# Tuning a nanobody against an Actinomyces DUF6966 protein

Target, a DUF6966 domain-containing protein from Actinomyces: MKYQMTRSLAGVVKDIADLLRDSGIEGESNRFDRLHVWAGSAETASERREVAITVLGLFRGMGSFNDLVIMKDGAVDQAASTRLDALRRQLFESAKQDI

Starting nanobody: EVQLVESGGGLVQAGGSLRLSCAASGFTFSVSVLGWYRQAPGKQRVVVASIFPNGGTSYPDSVKGRFTISRDNAKNTVYLQMNSLKPEDTAVYYCAKENFANLAENHWGQGTQVTVSS

This is the structural model for those sequences.
Amino acid sequence: MKYQMTRSLAGVVKDIADLLRDSGIEGESNRFDRLHVWAGSAETASERREVAITVLGLFRGMGSFNDLVIMKDGAVDQAASTRLDALRRQLFESAKQDI
Amino acid sequence: EVQLVESGGGLVQAGGSLRLSCAASGFTFSVSVLGWYRQAPGKQRVVVASIFPNGGTSYPDSVKGRFTISRDNAKNTVYLQMNSLKPEDTAVYYCAKENFANLAENHWGQGTQVTVSS
């Protein structure tokens, strides 16, 4: 286990769910809500590793979480997109910590 | 290869109960997220229950308190107990191995019909 330079996986997932909900992206927000339940209930290193492996998969393939763009009034929502980019980085680092 | 085989569907009167079973193979069941989805005619397939490796569960409000998902890791089986059934619960019910990384990569069973008569 590395030192506390990284946020918990469950906390980052929750922040992503909240951002997506606030941005009206209900399908993805609901997926992250369920992921938050799973991540928050993982008590062993093996359980945390399985959540982390799943989370790292979010950064792969066409139409993945990595391709998600937050729009407002027909244009990119700059503030929400900047926040999402920061949360993606935190999510990746948090997941790597639990491998 | 991942396989999921649902059973236990049928015709039941409103107010009745059914228990669905899903036999799973081809993956490490005990660390996987399992779910039940349903699809009514002309509607989208929607989640009605999820169960996580440590036993945590999640339900939409439409079935909360009436449906209970459970798992038996020794038998690689996931169950859905459906109580107080209503005609609007009529649907094909699908067992799923959840893939939160890519929505298109959920693994599905072939489904079992549940019909609730009034």
């Amino acid at each position: 286990m590395k030192y506390q330079m990284t946020r918990s996986l469950a906390g980052v997932v929750k922040d992503i769910a909240d951002l997506l909900r606030d941005s009206g992206i209900e399908g993805e927000s609901n997926r992250f809500d369920r992921l938050h339940v799973w991540a928050g209930s993982a008590e062993t290193a093996s359980e945390r590793r399985e959540v982390a492996i799943t989370v790292l998969g979010l950064f792969r393939g066409m139409g993945s979480f990595n391709d998600l763009v937050i729009m407002k009034d027909g244009a990119v929502d700059q503030a929400a997109s900047t926040r999402l980019d920061a949360l993606r980085r935190q999510l990746f680092e948090s997941a790597k910590q639990d491998i | 290869e991942v396989q999921l085989v649902e059973s236990g569907g049928g015709l039941v009167q409103a107010g009745g109960s059914l228990r669905l079973s899903c036999a799973a193979s081809g993956f490490t069941f005990s660390v996987s997220v399992l779910g039940w989805y349903r699809q009514a005619p002309g509607k989208q397939r929607v989640v009605v229950a999820s169960i996580f490796p440590n036993g945590g569960t999640s339900y939409p409000d439409s079935v909360k308190g009436r449906f209970t998902i459970s798992r038996d890791n020794a038998k690689n089986t996931v169950y859905l107990q459906m109580n107080s059934l209503k005609p609007e619960d009529t649907a094909v019910y699908y067992c799923a191995k959840e893939n939160f990384a890519n929505l298109a990569e959920n693994h599905w069973g072939q489904g079992t019909q549940v019909t609730v008569s009034s």

The site is a mostly helical surface of the target, where the charged R31, R34 and E47 lie alongside the nonpolar L35, V37 and W38 and the small S41, T54 and G57. In the starting design, the binder's CDR1 and CDR2 loops gather around target W38, while CDR3 meets the two arginines. Residues are numbered sequentially along each chain, not by an antibody scheme. However believable they look, all structures and binding effects here are computed, not measured. Each step makes one or more substitutions in the current lead, the best design up to that point.

1. What does F52->W, in the binder's CDR2, do to the starting design? It is predicted to be neutral, so the starting design remains the current lead. Phenylalanine rests against target R34 and W38, while the larger tryptophan meets V37 and W38. Among other shifts, binder K97 gains a salt bridge to target E50 and binder N54 loses its hydrogen bond to target S41, so gains and losses may cancel.

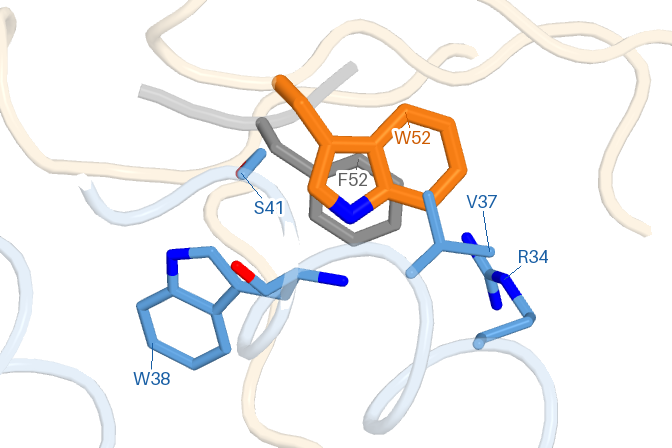
F52->W beside target R34, V37, W38 and S41, with the old side chain in gray, the new one in orange and target residues in blue. These views use one predicted model apiece and draw its polar contacts as dashes; the text goes by what most predictions agree on, which may be fewer bonds.

2. How does the design fare with F100->L in CDR3? Computed binding goes up sharply, and this variant becomes the current lead. Leucine keeps the backbone hydrogen bond to target R31 and the contacts with R34 and L35, giving up only the packing against R31. Elsewhere, binder framework residues Y37 and V47 now reach target R34, the first by a hydrogen bond, and binder S58 meets target V37. A smaller, branched side chain may let the nanobody settle more fully onto the helix.

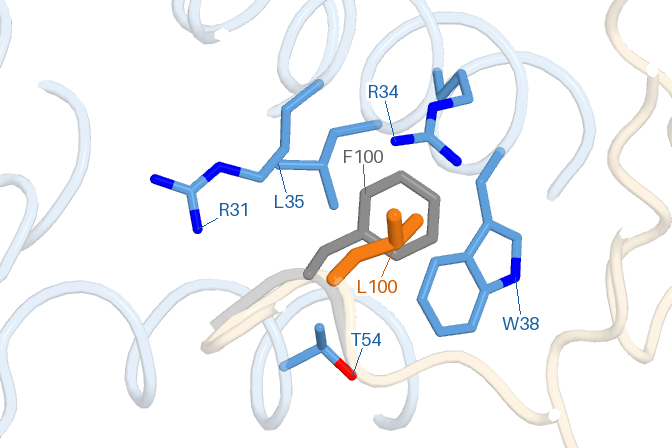
F100->L among target R31, R34, L35, W38 and T54.

3. What follows from V33->L + N102->D, in CDR1 and CDR3? The modelled interaction gets much weaker, and neither substitution is kept. Binder V33 lies against target W38, but the longer leucine finds no stable contact. Position 102 only grazes target R31 as either residue, so the new negative charge earns no salt bridge. Losing the W38 contact is a plausible cause, though the two effects cannot be separated.

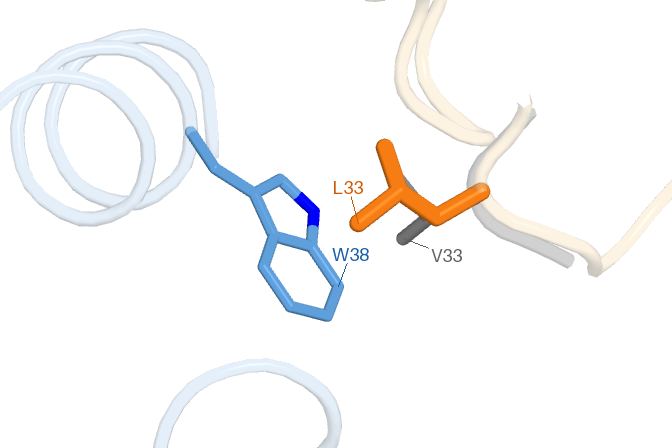
V33->L next to target W38.

4. Does S58->H + L103->F, adding a ring to both CDR2 and CDR3, change the picture? Computed binding stays about level, and the current lead stands. Histidine keeps serine's contact with target V37 and adds R34, whereas phenylalanine hardly reaches target R31, on which leucine rested. One change may offset the other, or both may matter little.

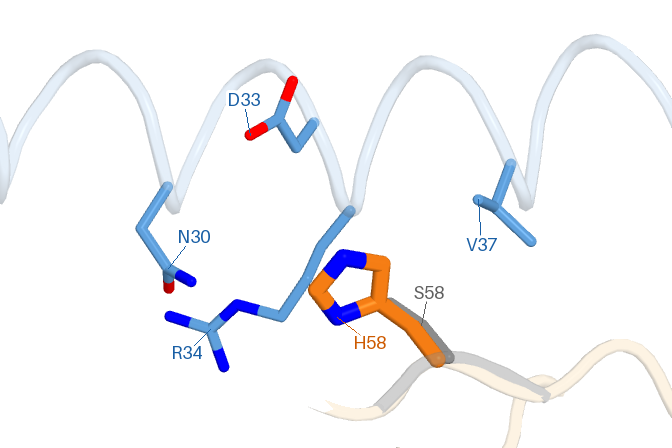
S58->H with target N30, D33, R34 and V37.

5. What happens with F52->W + A101->K? The pair is predicted to be strongly deleterious and is dropped. In the current lead, F52 touches target R34, V37 and W38, and A101 in CDR3 sits against target T54 and G57 while its backbone hydrogen-bonds to R31. The variant cannot be placed reliably on the target, so there are no new contacts to read. A long, charged lysine may not fit where a methyl group did, but tryptophan could share the blame.

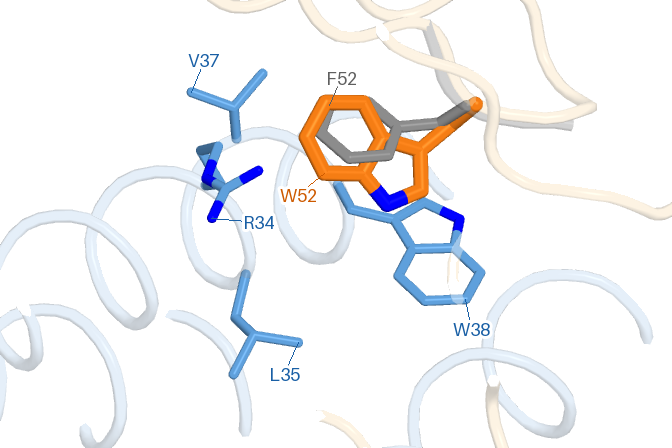
F52->W, laid onto the earlier design's pose, near target R34, L35, V37 and W38.

6. And S58->Y on its own? The predicted effect is positive, and Y58 joins L100 in the current lead. Serine touched target V37, whereas tyrosine lies against D33 and R34. Its flat ring probably covers more of the helix, and its hydroxyl is compatible with these polar surroundings.

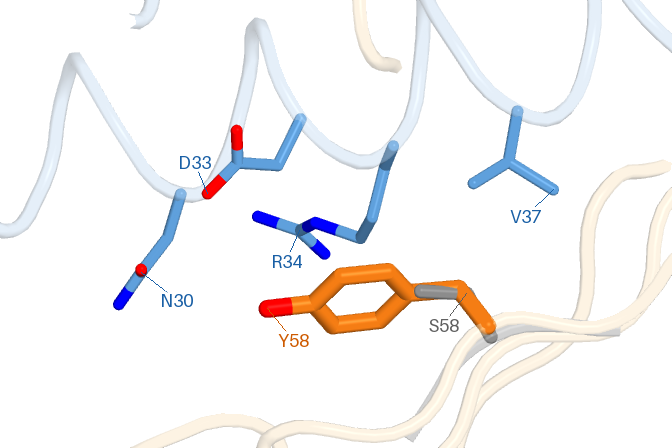
S58->Y facing target N30, D33, R34 and V37.

7. Where does F52->Y + Y58->W, enlarging two CDR2 aromatics, leave the design? It underperforms in silico, so F52 and Y58 stay. Tyrosine at 52 still touches target V37 and W38, but exchanges packing against R34 for a hydrogen bond to its backbone. Tryptophan at 58 keeps target R34, leaves D33 and reaches N30 and V37. Burying a hydroxyl or accommodating a larger ring may cost more than the new contacts return, and either substitution could be responsible.

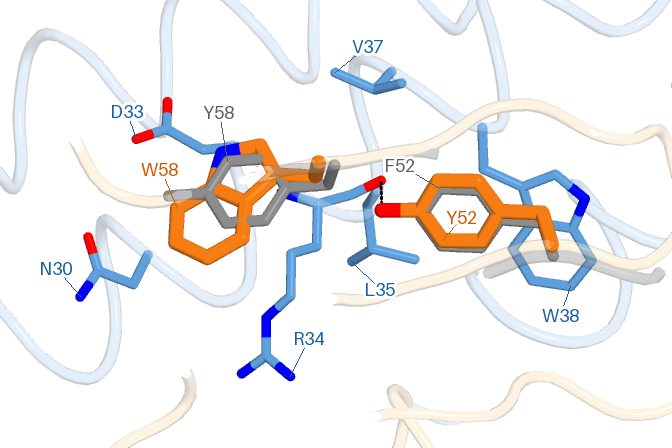
F52->Y + Y58->W along target N30, D33, R34, L35, V37 and W38.

8. What is the effect of F52->W + L103->F? Computed binding goes down steeply, and the pair is set aside. Tryptophan touches the same target residues as F52, and phenylalanine at 103 adds target R34 to R31. Binder N54 gains a hydrogen bond to the backbone of target S41, but binder P53 comes away from target W38. Each substitution appeared earlier in a neutral variant, which suggests that the cost of added bulk depends on the surrounding sequence.

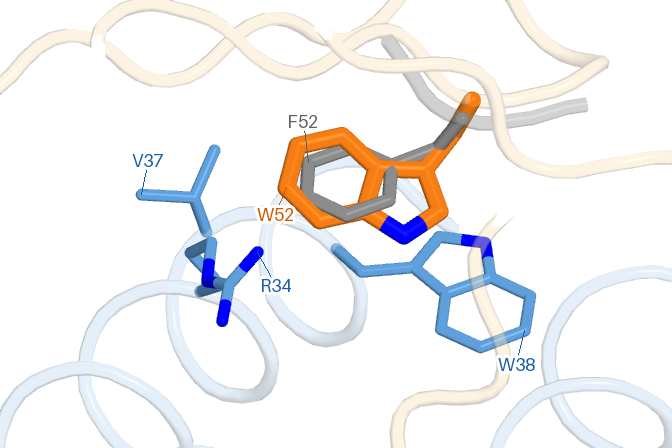
F52->W against target R34, V37 and W38.

9. How does CDR3 respond to L103->P? The modelled interaction is essentially unchanged, and the current lead keeps its leucine. Proline rests on target R31 as leucine did, so a compact, more rigid nonpolar residue appears sufficient here. Binder Y58 loses touch with target D33 at no evident cost.

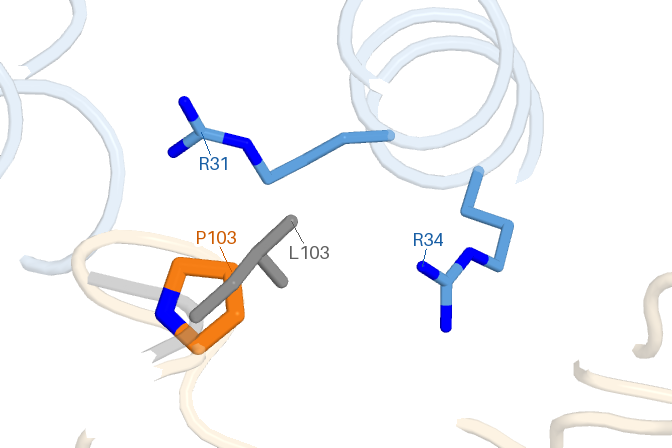
L103->P beside target R31 and R34.

10. What comes of F52->W + A101->H? The predicted effect is strongly negative, and neither is carried forward. Histidine preserves alanine's backbone hydrogen bond to target R31 and its contacts with T54 and G57, while tryptophan loses target V37. Beyond these positions, binder V33 and P53 both part from target W38, and binder N54 from target E47. One or both larger side chains may be levering CDR1 and CDR2 away from the surface.

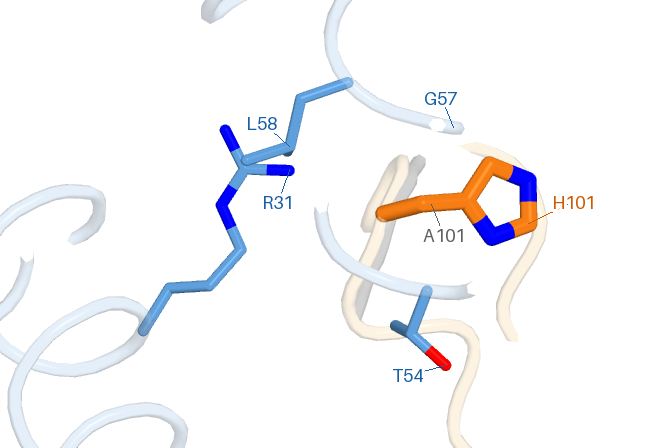
A101->H near target R31, T54, G57 and L58.

11. How does L100->W compare with the current lead? It underperforms in silico, and leucine is retained. Tryptophan keeps leucine's contacts and adds packing against target R31 and T54, while binder S50 and N54 gain hydrogen bonds. However, neighbouring A101 loses target T54 and G57, and binder Y58 loses target D33. The large ring seems to win its contacts by displacing the alanine beside it.

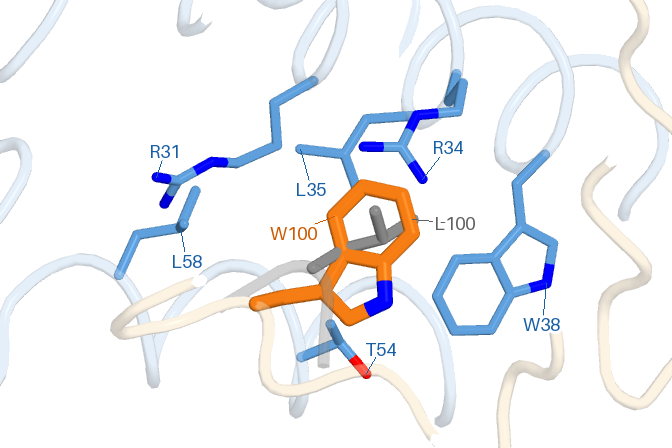
L100->W among target R31, R34, L35, W38, T54 and L58.

12. What about F52->W + L103->Y? The modelled interaction gets far weaker, leaving the current lead in place. Position 52 keeps its partners, and tyrosine holds target R31 while adding both packing and a hydrogen bond to R34. Binder S50 and N54 gain hydrogen bonds too, yet binder V33 and P53 lose target W38, and Y58 loses target D33. As in steps 8 and 10, a loosened grip on W38 accompanies the decline, and extra hydrogen bonds apparently do not make up for it.

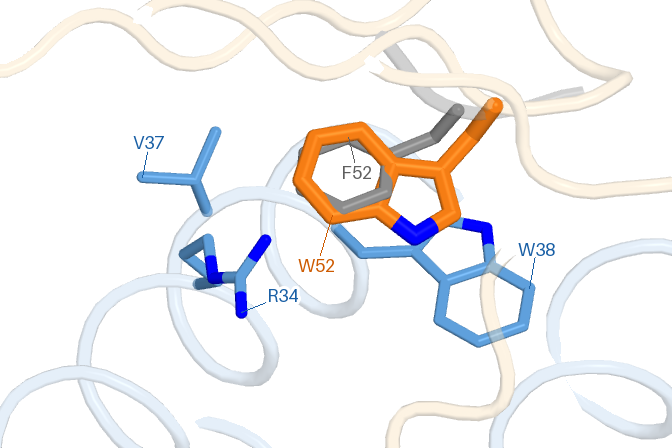
F52->W with target R34, V37 and W38.

13. What does Y58->I, trading a ring for a branched chain, bring? This substitution is predicted to be deleterious, so tyrosine stays. Isoleucine still touches target D33 and R34 and adds V37, and binder N54 gains a hydrogen bond to the backbone of target S41. Binder V47, however, loses target R34. Since isoleucine reaches the same partners, tyrosine's advantage probably lies in its shape or its polar tip.

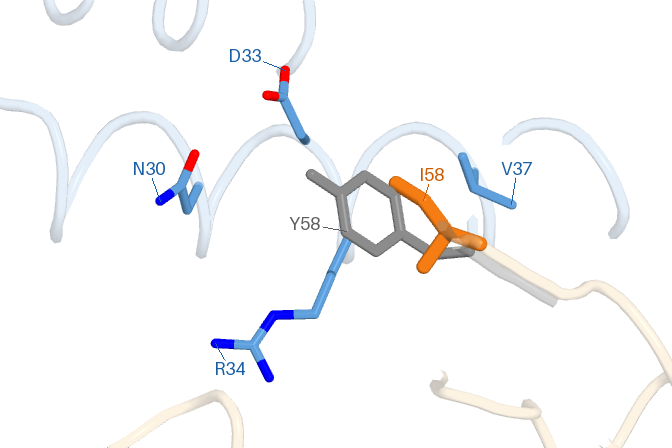
Y58->I beside target N30, D33, R34 and V37.

14. How does S50->W, at the start of CDR2, turn out? Computed binding goes down by a wide margin, and serine remains. S50 lies against target R34, an arginine already surrounded by binder Y37, V47, F52, Y58, E98 and L100. With tryptophan, no dependable bound arrangement emerges. The likely reading is that this crowded spot has no room for a double ring.

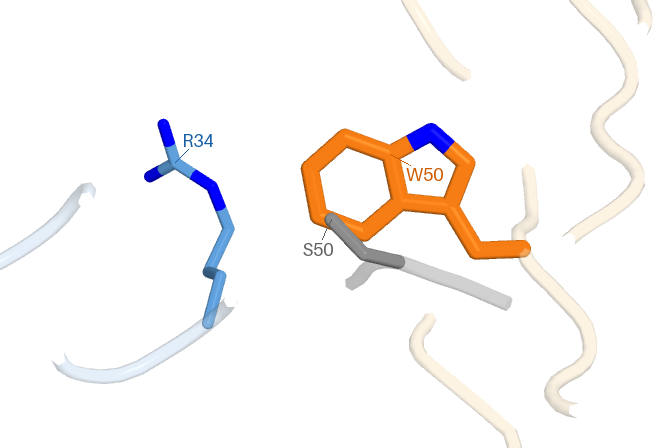
S50->W next to target R34.

15. What is the result of L100->Y? The variant underperforms heavily in silico and is discarded. Like tryptophan, tyrosine keeps leucine's contacts and adds packing against target R31 and T54, while binder A101 loses T54 and G57 and binder Y58 loses D33. Leucine has now ranked above phenylalanine, tryptophan and tyrosine, suggesting that a rigid ring suits this position poorly. The contacts do not explain why tyrosine costs more than the larger tryptophan.

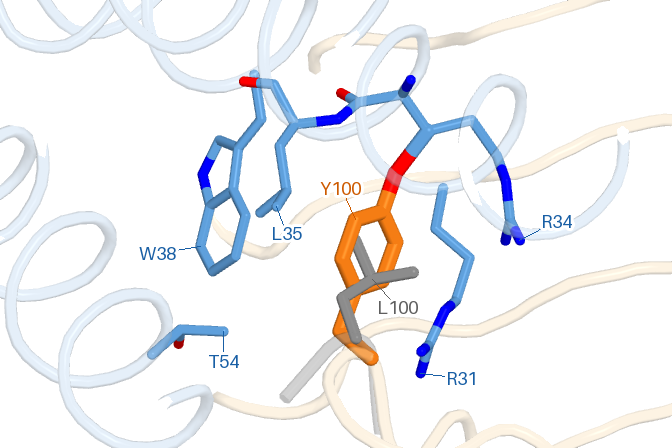
L100->Y among target R31, R34, L35, W38 and T54.

16. What does F52->M + N54->L do in CDR2? Together they are predicted to be neutral, and the current lead is unchanged. Methionine holds target R34 and W38 but not V37. Leucine gives up asparagine's hydrogen bond to target S41, keeps E47 and spreads over W38, S41 and A42, while binder Y58 picks up target N30. Broader nonpolar contact may compensate for what is lost.

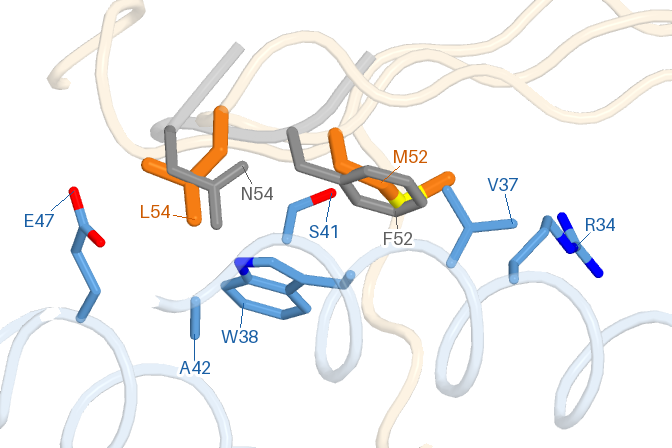
F52->M + N54->L across target R34, V37, W38, S41, A42 and E47.

17. How does V31->S + G56->A, in CDR1 and CDR2, play out? It outperforms the current lead in silico and takes its place. Position 31 has no lasting target contact before or after, and position 56 only brushes target S41 in both designs. The visible gain is a hydrogen bond from binder N54 to the backbone of S41, but that also appeared in variants that fared worse, so contacts alone do not explain the result. Alanine might stiffen CDR2, or serine might better suit an exposed spot, and neither can be credited separately.

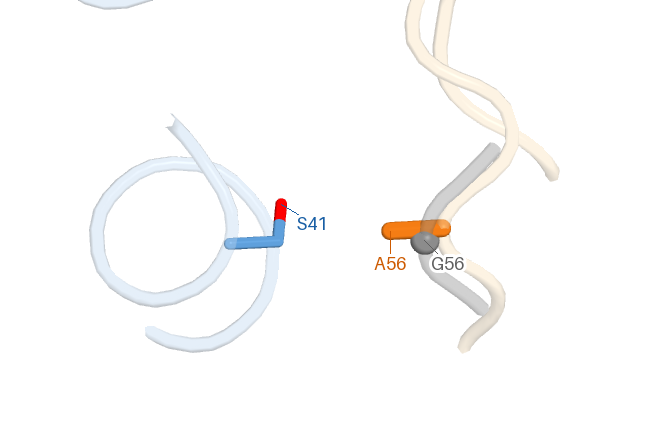
G56->A near target S41.

The best design overall carries V31->S + G56->A + S58->Y + F100->L, and its predicted binding is far better than that of the start, with a confidently modelled interface. Its sequence is: EVQLVESGGGLVQAGGSLRLSCAASGFTFSSSVLGWYRQAPGKQRVVVASIFPNGATYYPDSVKGRFTISRDNAKNTVYLQMNSLKPEDTAVYYCAKENLANLAENHWGQGTQVTVSS

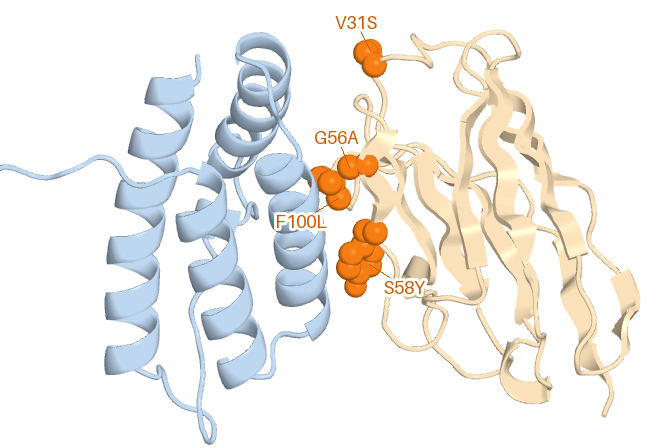
The whole final complex, with the target in pale blue, the binder in pale orange and side chains that differ from the start as orange spheres.

What, then, does this target want from a binder? The predictions favor a close fit around target R34 and W38, supported at R31. Target R34 forms a salt bridge with binder E98 and a hydrogen bond with Y37, while binder V47, F52, Y58 and L100 enclose it. Target W38 is covered by the nonpolar binder residues V33, F52 and P53. Target R31 hydrogen-bonds to the binder's backbone at L100 and A101 and leans on L103.

On the binder, the predictions favor leucine over an aromatic ring at 100, and tyrosine over serine or isoleucine at 58, where it hydrogen-bonds to target N30 in the final model. They support keeping a small residue at 50 and, on the less direct evidence of paired substitutions, valine at 33 and alanine at 101. Serine at 31 and alanine at 56 are favored as a pair. There is some latitude elsewhere: 103 accepts leucine or proline, and methionine at 52 with leucine at 54 does about as well as phenylalanine with the asparagine that hydrogen-bonds to target S41.

The main thing the predictions disfavor is bulk that disturbs neighbouring contacts: tryptophan at 50, rings at 100, and tryptophan at 52 combined with a larger residue at 101 or 103. A side chain that gains contacts of its own can still lower predicted binding, so check that target W38 stays covered and that binder A101 still rests on target T54 and G57.